The binder covered a surface of helices and loops, where aromatic, small and charged side chains lay close together. The target was a mycothiol-dependent maleylpyruvate isomerase metal-binding domain-containing protein from Mycobacteriales, possibly just one domain of it.

Target: MTVTDADLRLLSRATDGFGAVLARTDLTGDDASRCAGWTFRDVANHVLGGAIRYEHYFAGGDPAEVAWSRTHDHAGDDAAAAHRRLSAALDARIVGHRDSAITLHHPLADIDVPTLLVLRVQELVLHGWDIASVAAPAVAIDPELGAFLLERGAPVRALLRDHGALGPASDAGTSDAGDSLTARVLAAWGRGL

Starting 63-residue minibinder: MDEEKERAKKLLKEMAEEMLEEILESSDDDDVEEEASVMYRYLKEIENADEEDLKNFIWWFLV

Co-folded model of the target and the binder:
Amino acid sequence: MTVTDADLRLLSRATDGFGAVLARTDLTGDDASRCAGWTFRDVANHVLGGAIRYEHYFAGGDPAEVAWSRTHDHAGDDAAAAHRRLSAALDARIVGHRDSAITLHHPLADIDVPTLLVLRVQELVLHGWDIASVAAPAVAIDPELGAFLLERGAPVRALLRDHGALGPASDAGTSDAGDSLTARVLAAWGRGL
Amino acid sequence: MDEEKERAKKLLKEMAEEMLEEILESSDDDDVEEEASVMYRYLKEIENADEEDLKNFIWWFLV
């Protein structure tokens, strides 16, 4: 029901992590990300536009009114700077509504503020990996963020699966054992290796 | 199978066409051509998409 201080710290940590990926990545080419069909720039623009969309939902806005955010080049000449600016605006809305019972009309479902936060962290962490792991295949997902996503992410994965954006749960493979936290997160989100 | 893939492609084409219509109505005239070109590119890519590409297009449209 409520966004905790710990949740906000993890959101800030995820936001900084994605910003660091953008700052060290050349987005000008057609480099393919780990998200099949998406270039690095497509991934960046998706995450950047997501901040605009998620902020719009706090205003009770119709998702159709921000459809342009999915096709606009938000990255520009300095994607990391754009990311900081757009994320700050979204994060201010999350902070201001941390105790609110507002319903947010996300295209996947009507959701609450804690669920939107989990969606945002998922976008920052998984899409950060989709870029960073191309040059560094062994790059790890931050352990705190990975644990958070495994603990809080099952409802969001179910929404993605119900819409066909993620494969059946049986395909995810619930490997545990000595698998790294990174491997467990990737498997849960259909980043099969 | 082929029928499931064709249903997914049909859904994605419908979502892309709806989004294109919204872009043409809502966008600033300066941005309309560039934004529409993204949708035209996706419509072409959806036609030849494999199963993994289709999942990611759905993610792109909904998340």
């Amino acid at each position: 029901m409520t966004v905790t201080d710990a949740d906000l710290r993890l959101l800030s940590r995820a936001t900084d992590g994605f910003g660091a990926v953008l700052a060290r990545t050349d987005l000008t080419g057609d480099d393919a990300s780990r998200c099949a069909g998406w270039t690095f720039r497509d991934v960046a623009n998706h995450v950047l536009g997501g901040a605009i969309r998620y902020e719009h939902y706090f205003a009770g806005g119709d998702p159709a009114e921000v459809a342009w955010s999915r096709t606009h080049d938000h990255a520009g000449d300095d994607a990391a700077a754009a990311h900081r600016r757009l994320s700050a605006a979204l994060d201010a809305r999350i902070v201001g509504h941390r105790d609110s019972a507002i319903t947010l009309h996300h295209p996947l479902a009507d959701i609450d503020v804690p669920t939107l936060l989990v969606l945002r962290v998922q976008e920052l962490v998984l899409h950060g990996w989709d870029i960073a792991s191309v040059a560094a295949p062994a790059v790890a997902i931050d352990p705190e963020l990975g644990a958070f996503l495994l603990e809080r992410g099952a409802p969001v994965r179910a929404l993605l699966r119900d819409h066909g954006a993620l494969g059946p749960a049986s395909d995810a493979g619930t490997s545990d054992a000595g698998d790294s936290l990174t491997a467990r997160v990737l498997a849960a989100w259909g980043r099969g290796l | 199978m082929d029928e499931e893939k064709e249903r997914a492609k049909k859904l994605l084409k419908e979502m892309a066409e709806e989004m294109l219509e919204e872009i043409l109505e809502s966008s600033d005239d300066d941005d309309v051509e560039e934004e529409a070109s993204v949708m035209y590119r996706y419509l072409k890519e959806i036609e030849n998409a494999d199963e993994e590409d289709l999942k990611n297009f759905i993610w792109w449209f909904l998340v």

The structures were computed, not measured, so every effect on binding is a prediction. Each mutant was built from, and compared with, the best design so far, called the reference.

## Mutant 1

The mutations were E to D at position 34, which had no steady contact, and I to Q at position 58, which lay against target H163, G164 and A165. The predicted effect was strongly negative, with no reliable placement of the binder. Polar glutamine may have suited that backbone-rich patch poorly.

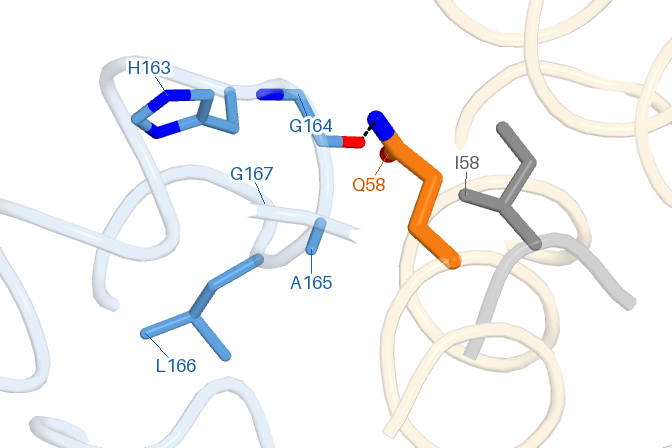
I58Q near target H163 to G167, with the old side chain gray, the new one orange and target residues blue. The close-ups each come from a single predicted structure, whose polar contacts are dashed; a bond that most other predictions lack is treated as absent in the text.

## Mutant 2

V to T at position 38 altered a contact with target T71, and F to V at position 61 changed a residue whose backbone hydrogen-bonded to target R70. The modelled interface deteriorated. Both contacts survived, but binder I23 left target T71 and binder R41 lost its salt bridge to target D42. Reduced hydrophobic bulk may have loosened the helices.

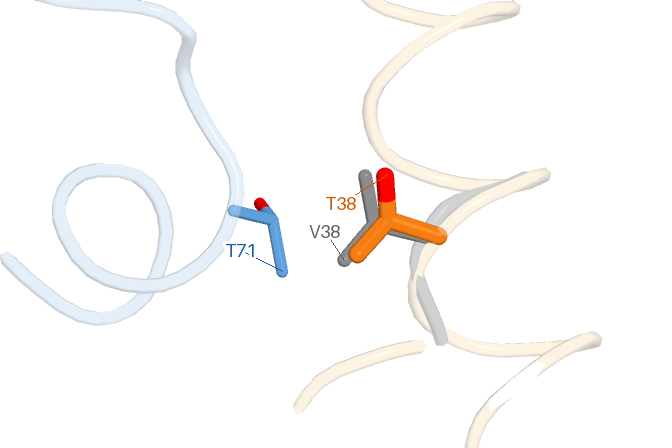
V38T beside target T71.

## Mutant 3

This mutant combined E to D at position 35 with K to S at position 55. The glutamate had touched target T71 and hydrogen-bonded to H72, while the lysine rested on target A165. The pair was predicted to be tolerated, without a gain, and was not kept. Binder D35 bonded to target T71 instead, and binder S55 to the target's G164 backbone, apparently an even trade.

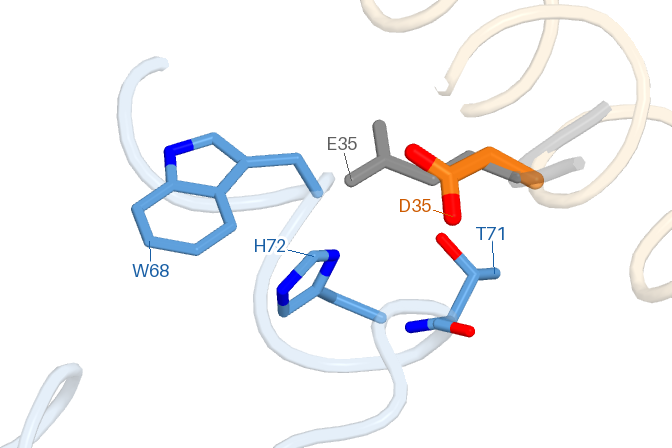
E35D with target W68, T71 and H72.

## Mutant 4

E to T at position 35, beside target T71 and H72, came with W to S at position 59. The tryptophan had nestled among target Q122, E123, H127, L160 and A165, hydrogen-bonding to E123. By the model, this mutant was far less likely to bind, and its pose was uncertain. Serine probably left that pocket largely empty.

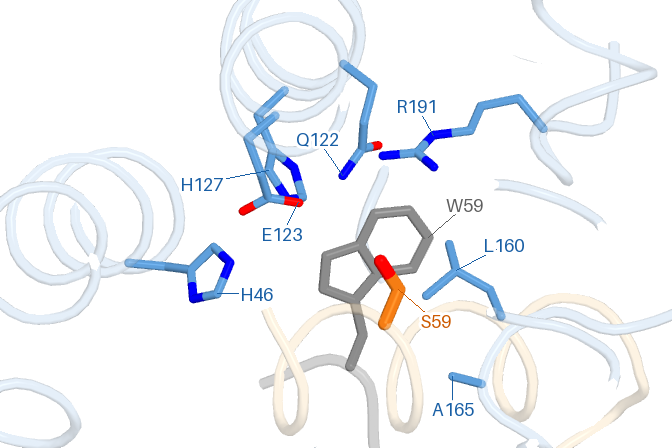
W59S amid target Q122, E123, H127, L160 and A165.

## Mutant 5

The mutations were E to Q at position 22, N to L at position 56 and W to E at position 59. Binder E22 had grazed target A64 and A67, binder N56 had touched target C35 and W38 and bonded to the A36 backbone, and binder W59 had filled its pocket. Together they were predicted to be damaging, and no dependable pose emerged. Leucine cannot make that side-chain hydrogen bond, and glutamate may have been repelled by target E123.

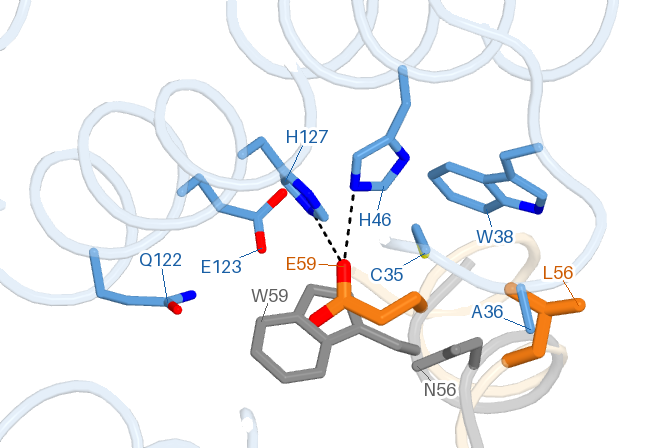
W59E and N56L near target C35, A36, W38, Q122 and E123.

## Mutant 6

E to D at position 35, at the contact with target T71 and H72, was now paired with F to M at position 57, which had no steady contact. The modelled interface improved, and this became the reference. Binder D35 hydrogen-bonded to target T71 and the H72 backbone, while binder M57 stayed off the target. Since the same aspartate had brought no gain alongside serine 55, the credit could not be assigned.

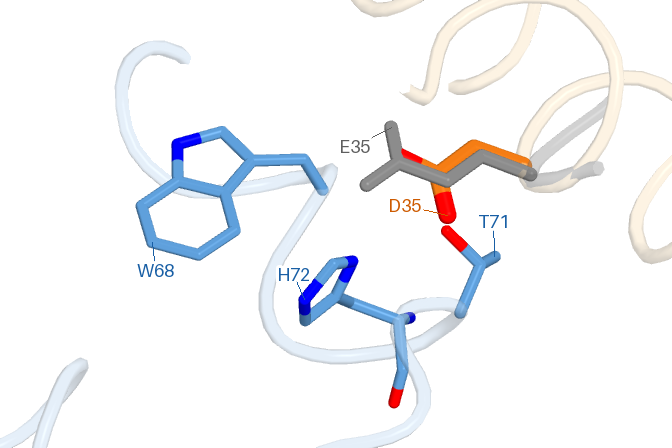
E35D beside target W68, T71 and H72.

## Mutant 7

F to W at position 61, backbone-bonded to target R70, accompanied V to I at position 63, which touched target E123. They were predicted to weaken binding greatly. Binder I63 added a backbone bond to target Y54, but binder N56 and W59 lost their hydrogen bonds to target A36 and E123. The extra bulk may have unseated the third helix.

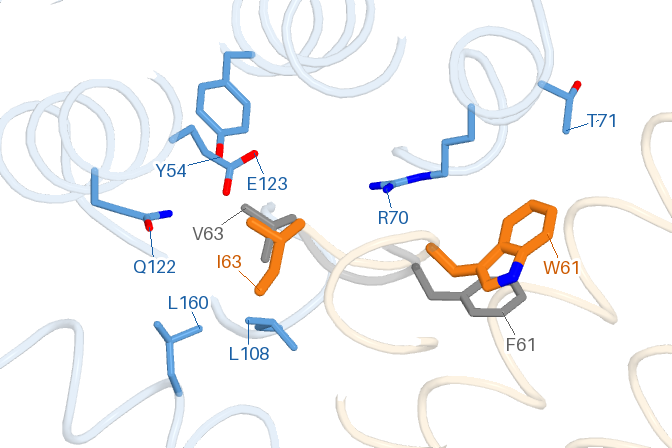
V63I and F61W near target Y54, R70 and E123.

## Mutant 8

E to F at position 22, next to target A64, was combined with L to Y at position 62, which lay on target L108 and H163. The predicted effect was negative. The rings kept those neighbors and reached target E65 and P107, respectively, so the contacts did not explain the loss.

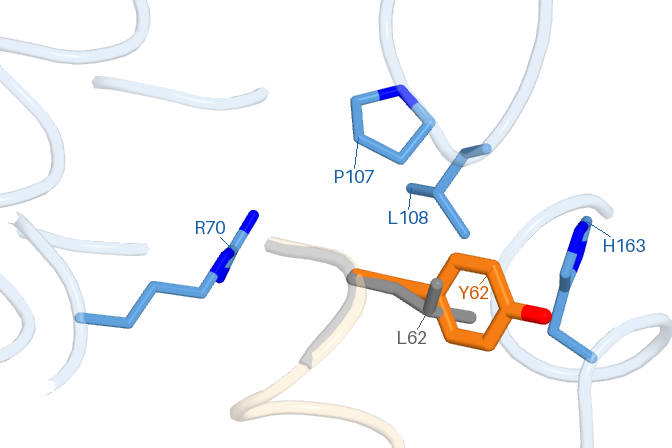
L62Y with target P107, L108 and H163.

## Mutant 9

Y to W at position 42 replaced a residue with no steady contact, and K to R at position 55 replaced one lying on target A165 and G167. The pair was predicted to be advantageous and was carried forward. Binder W42 brushed target W38, and binder R55 extended its contact to target L166. Binder E52 and N56 also settled against target A36 and W38. Arginine's flat guanidinium group may have covered the loop better.

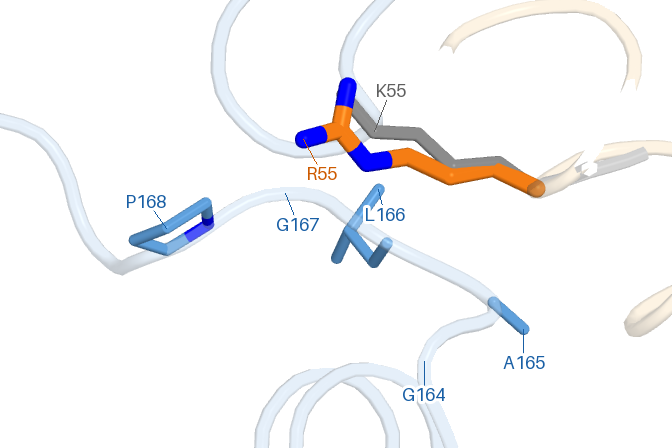
K55R along target G164 to P168.

## Mutant 10

This mutant carried E to I at position 22, E to R at position 34 and W to Q at position 60. The glutamates had been near target A64 and A67 and near like-charged target D73, respectively. The tryptophan had lain against target W38, R70 and T71. The model made this mutant less likely to bind. Binder I22 met target A67, and binder R34 scarcely reached target D73. Binder Q60 hydrogen-bonded to target W38 but covered less surface, and binder N56 lost its bond to target A36, either of which may have mattered.

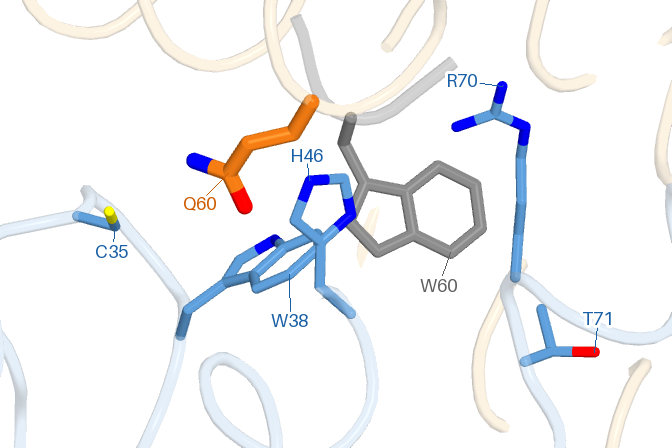
W60Q among target W38, R70 and T71.

## Mutant 11

The mutations were D to Q at position 35, R to Y at position 55 and W to F at position 59. The old residues had engaged target T71 and H72, the target's A165 loop and the pocket at target E123, respectively. The modelled interface deteriorated. All stayed in roughly the same sites, but phenylalanine lacked the indole NH that had bonded to target E123, a plausible cost. Binder N56 again lost its bond to target A36.

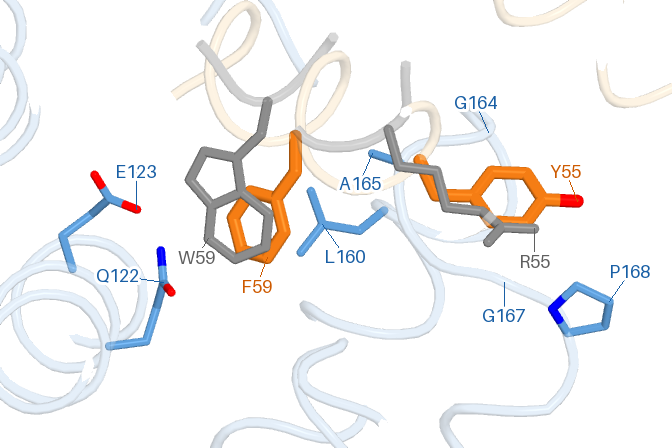
W59F and R55Y near target Q122, E123, L160, A165 and G167.

## Mutant 12

M to L at position 19, against target R70, came with V to T at position 63, against target E123. They were predicted to weaken binding. Binder L19 added target A67, while binder T63 left target E123 and hydrogen-bonded to target H46 and R53. Those bonds may not have repaid the cost of stripping water from a hydroxyl.

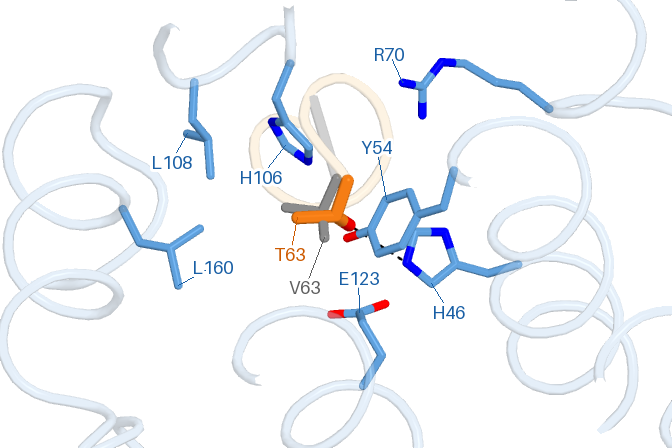
V63T near target H46, Y54 and E123.

## Mutant 13

D to A at position 28 and D to V at position 53 came with W to R at position 60. Binder D28 had no steady contact, binder D53 skimmed target A36 and G37, and binder W60 lay on target W38, R70 and T71. The predicted effect was positive, making this the reference. Binder A28 brushed target W68, and binder V53 settled on target A36 and G37. Binder R60 kept the contact with target W38 and took over binder R41's salt bridge to target D42. That charge pairing, unavailable to glutamine, may have compensated for losing the ring.

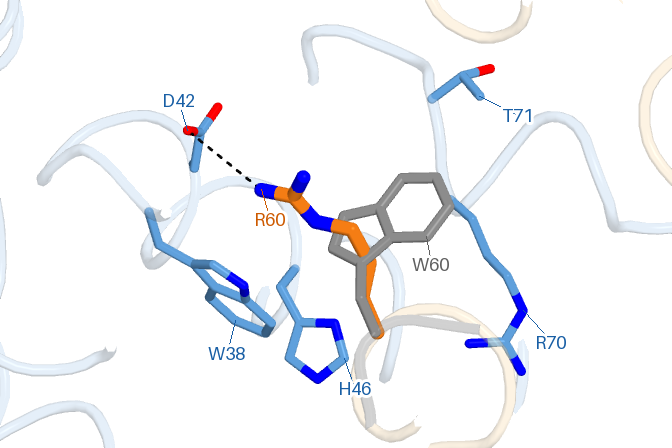
W60R with target W38, D42, R70 and T71.

## Mutant 14

The mutations were E to P at position 22, D to K at position 29 and L to I at position 62. The old residues had touched target A64, target W68, and target L108 and H163, respectively. The set was predicted to be damaging. Binder K29 came off the target, while binder P22 and I62 kept their partners. Proline may have strained the first helix.

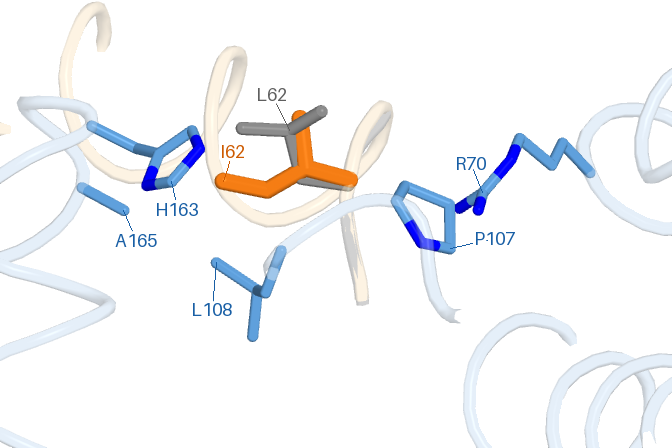
L62I beside target L108 and H163.

## Mutant 15

D to V at position 30 removed a faint contact with target H72, and D to V at position 35 removed hydrogen bonds to target T71 and H72. The pair was predicted to strengthen binding and was kept. The valines only brushed target W68 and T71, but binder E34 now hydrogen-bonded to target H72 and the D73 backbone. Shedding negative charge near target D73 may have helped.

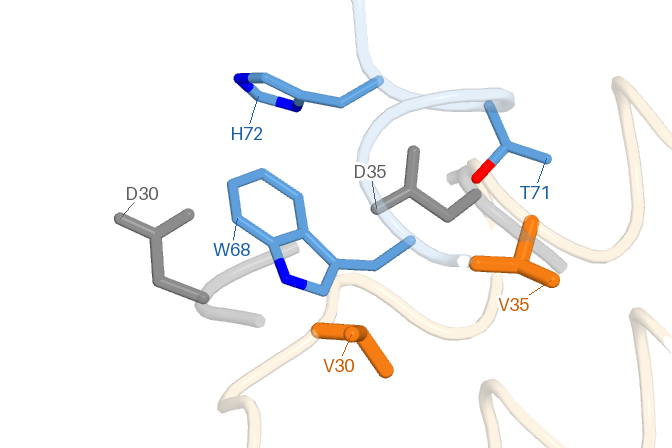
D35V and D30V near target W68, T71 and H72.

## What the predictions favor

Mutant 15 was the best design, and by the model far more likely to bind than the start. It carried D28A, D30V, D35V, Y42W, D53V, K55R, F57M and W60R.

Final binder: MDEEKERAKKLLKEMAEEMLEEILESSADVDVEEVASVMYRWLKEIENADEEVLRNMIWRFLV

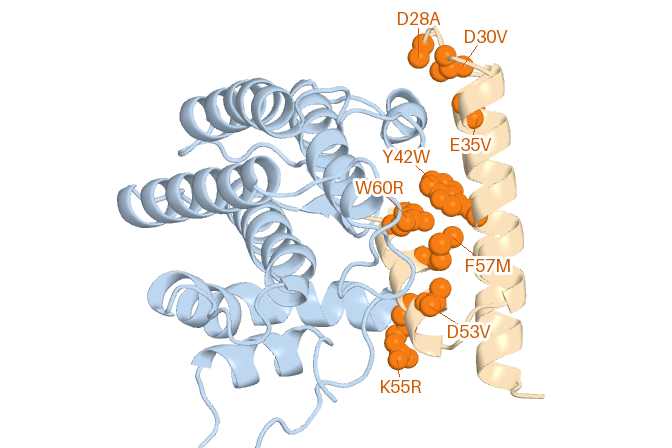
The final complex, with the target pale blue, the binder pale orange and side chains differing from the start as orange spheres.

Because mutations always came in groups, single-position preferences remained inferences. The binder's third helix carried most of the interface. There the predictions favored tryptophan at 59, filling the pocket and bonding to target E123, and asparagine at 56, bonding to the target's A36 backbone. They also favored arginine at 55 along the target's A165 loop and at 60 beside target D42, with aliphatic residues at 53, 58, 62 and 63. Near target W68 to D73, they favored small nonpolar residues over aspartates, with binder E34 supplying hydrogen bonds. They argued against shrinking binder position 59, making 58 or 63 polar, putting proline in the first helix, or adding bulk at 61 to 63.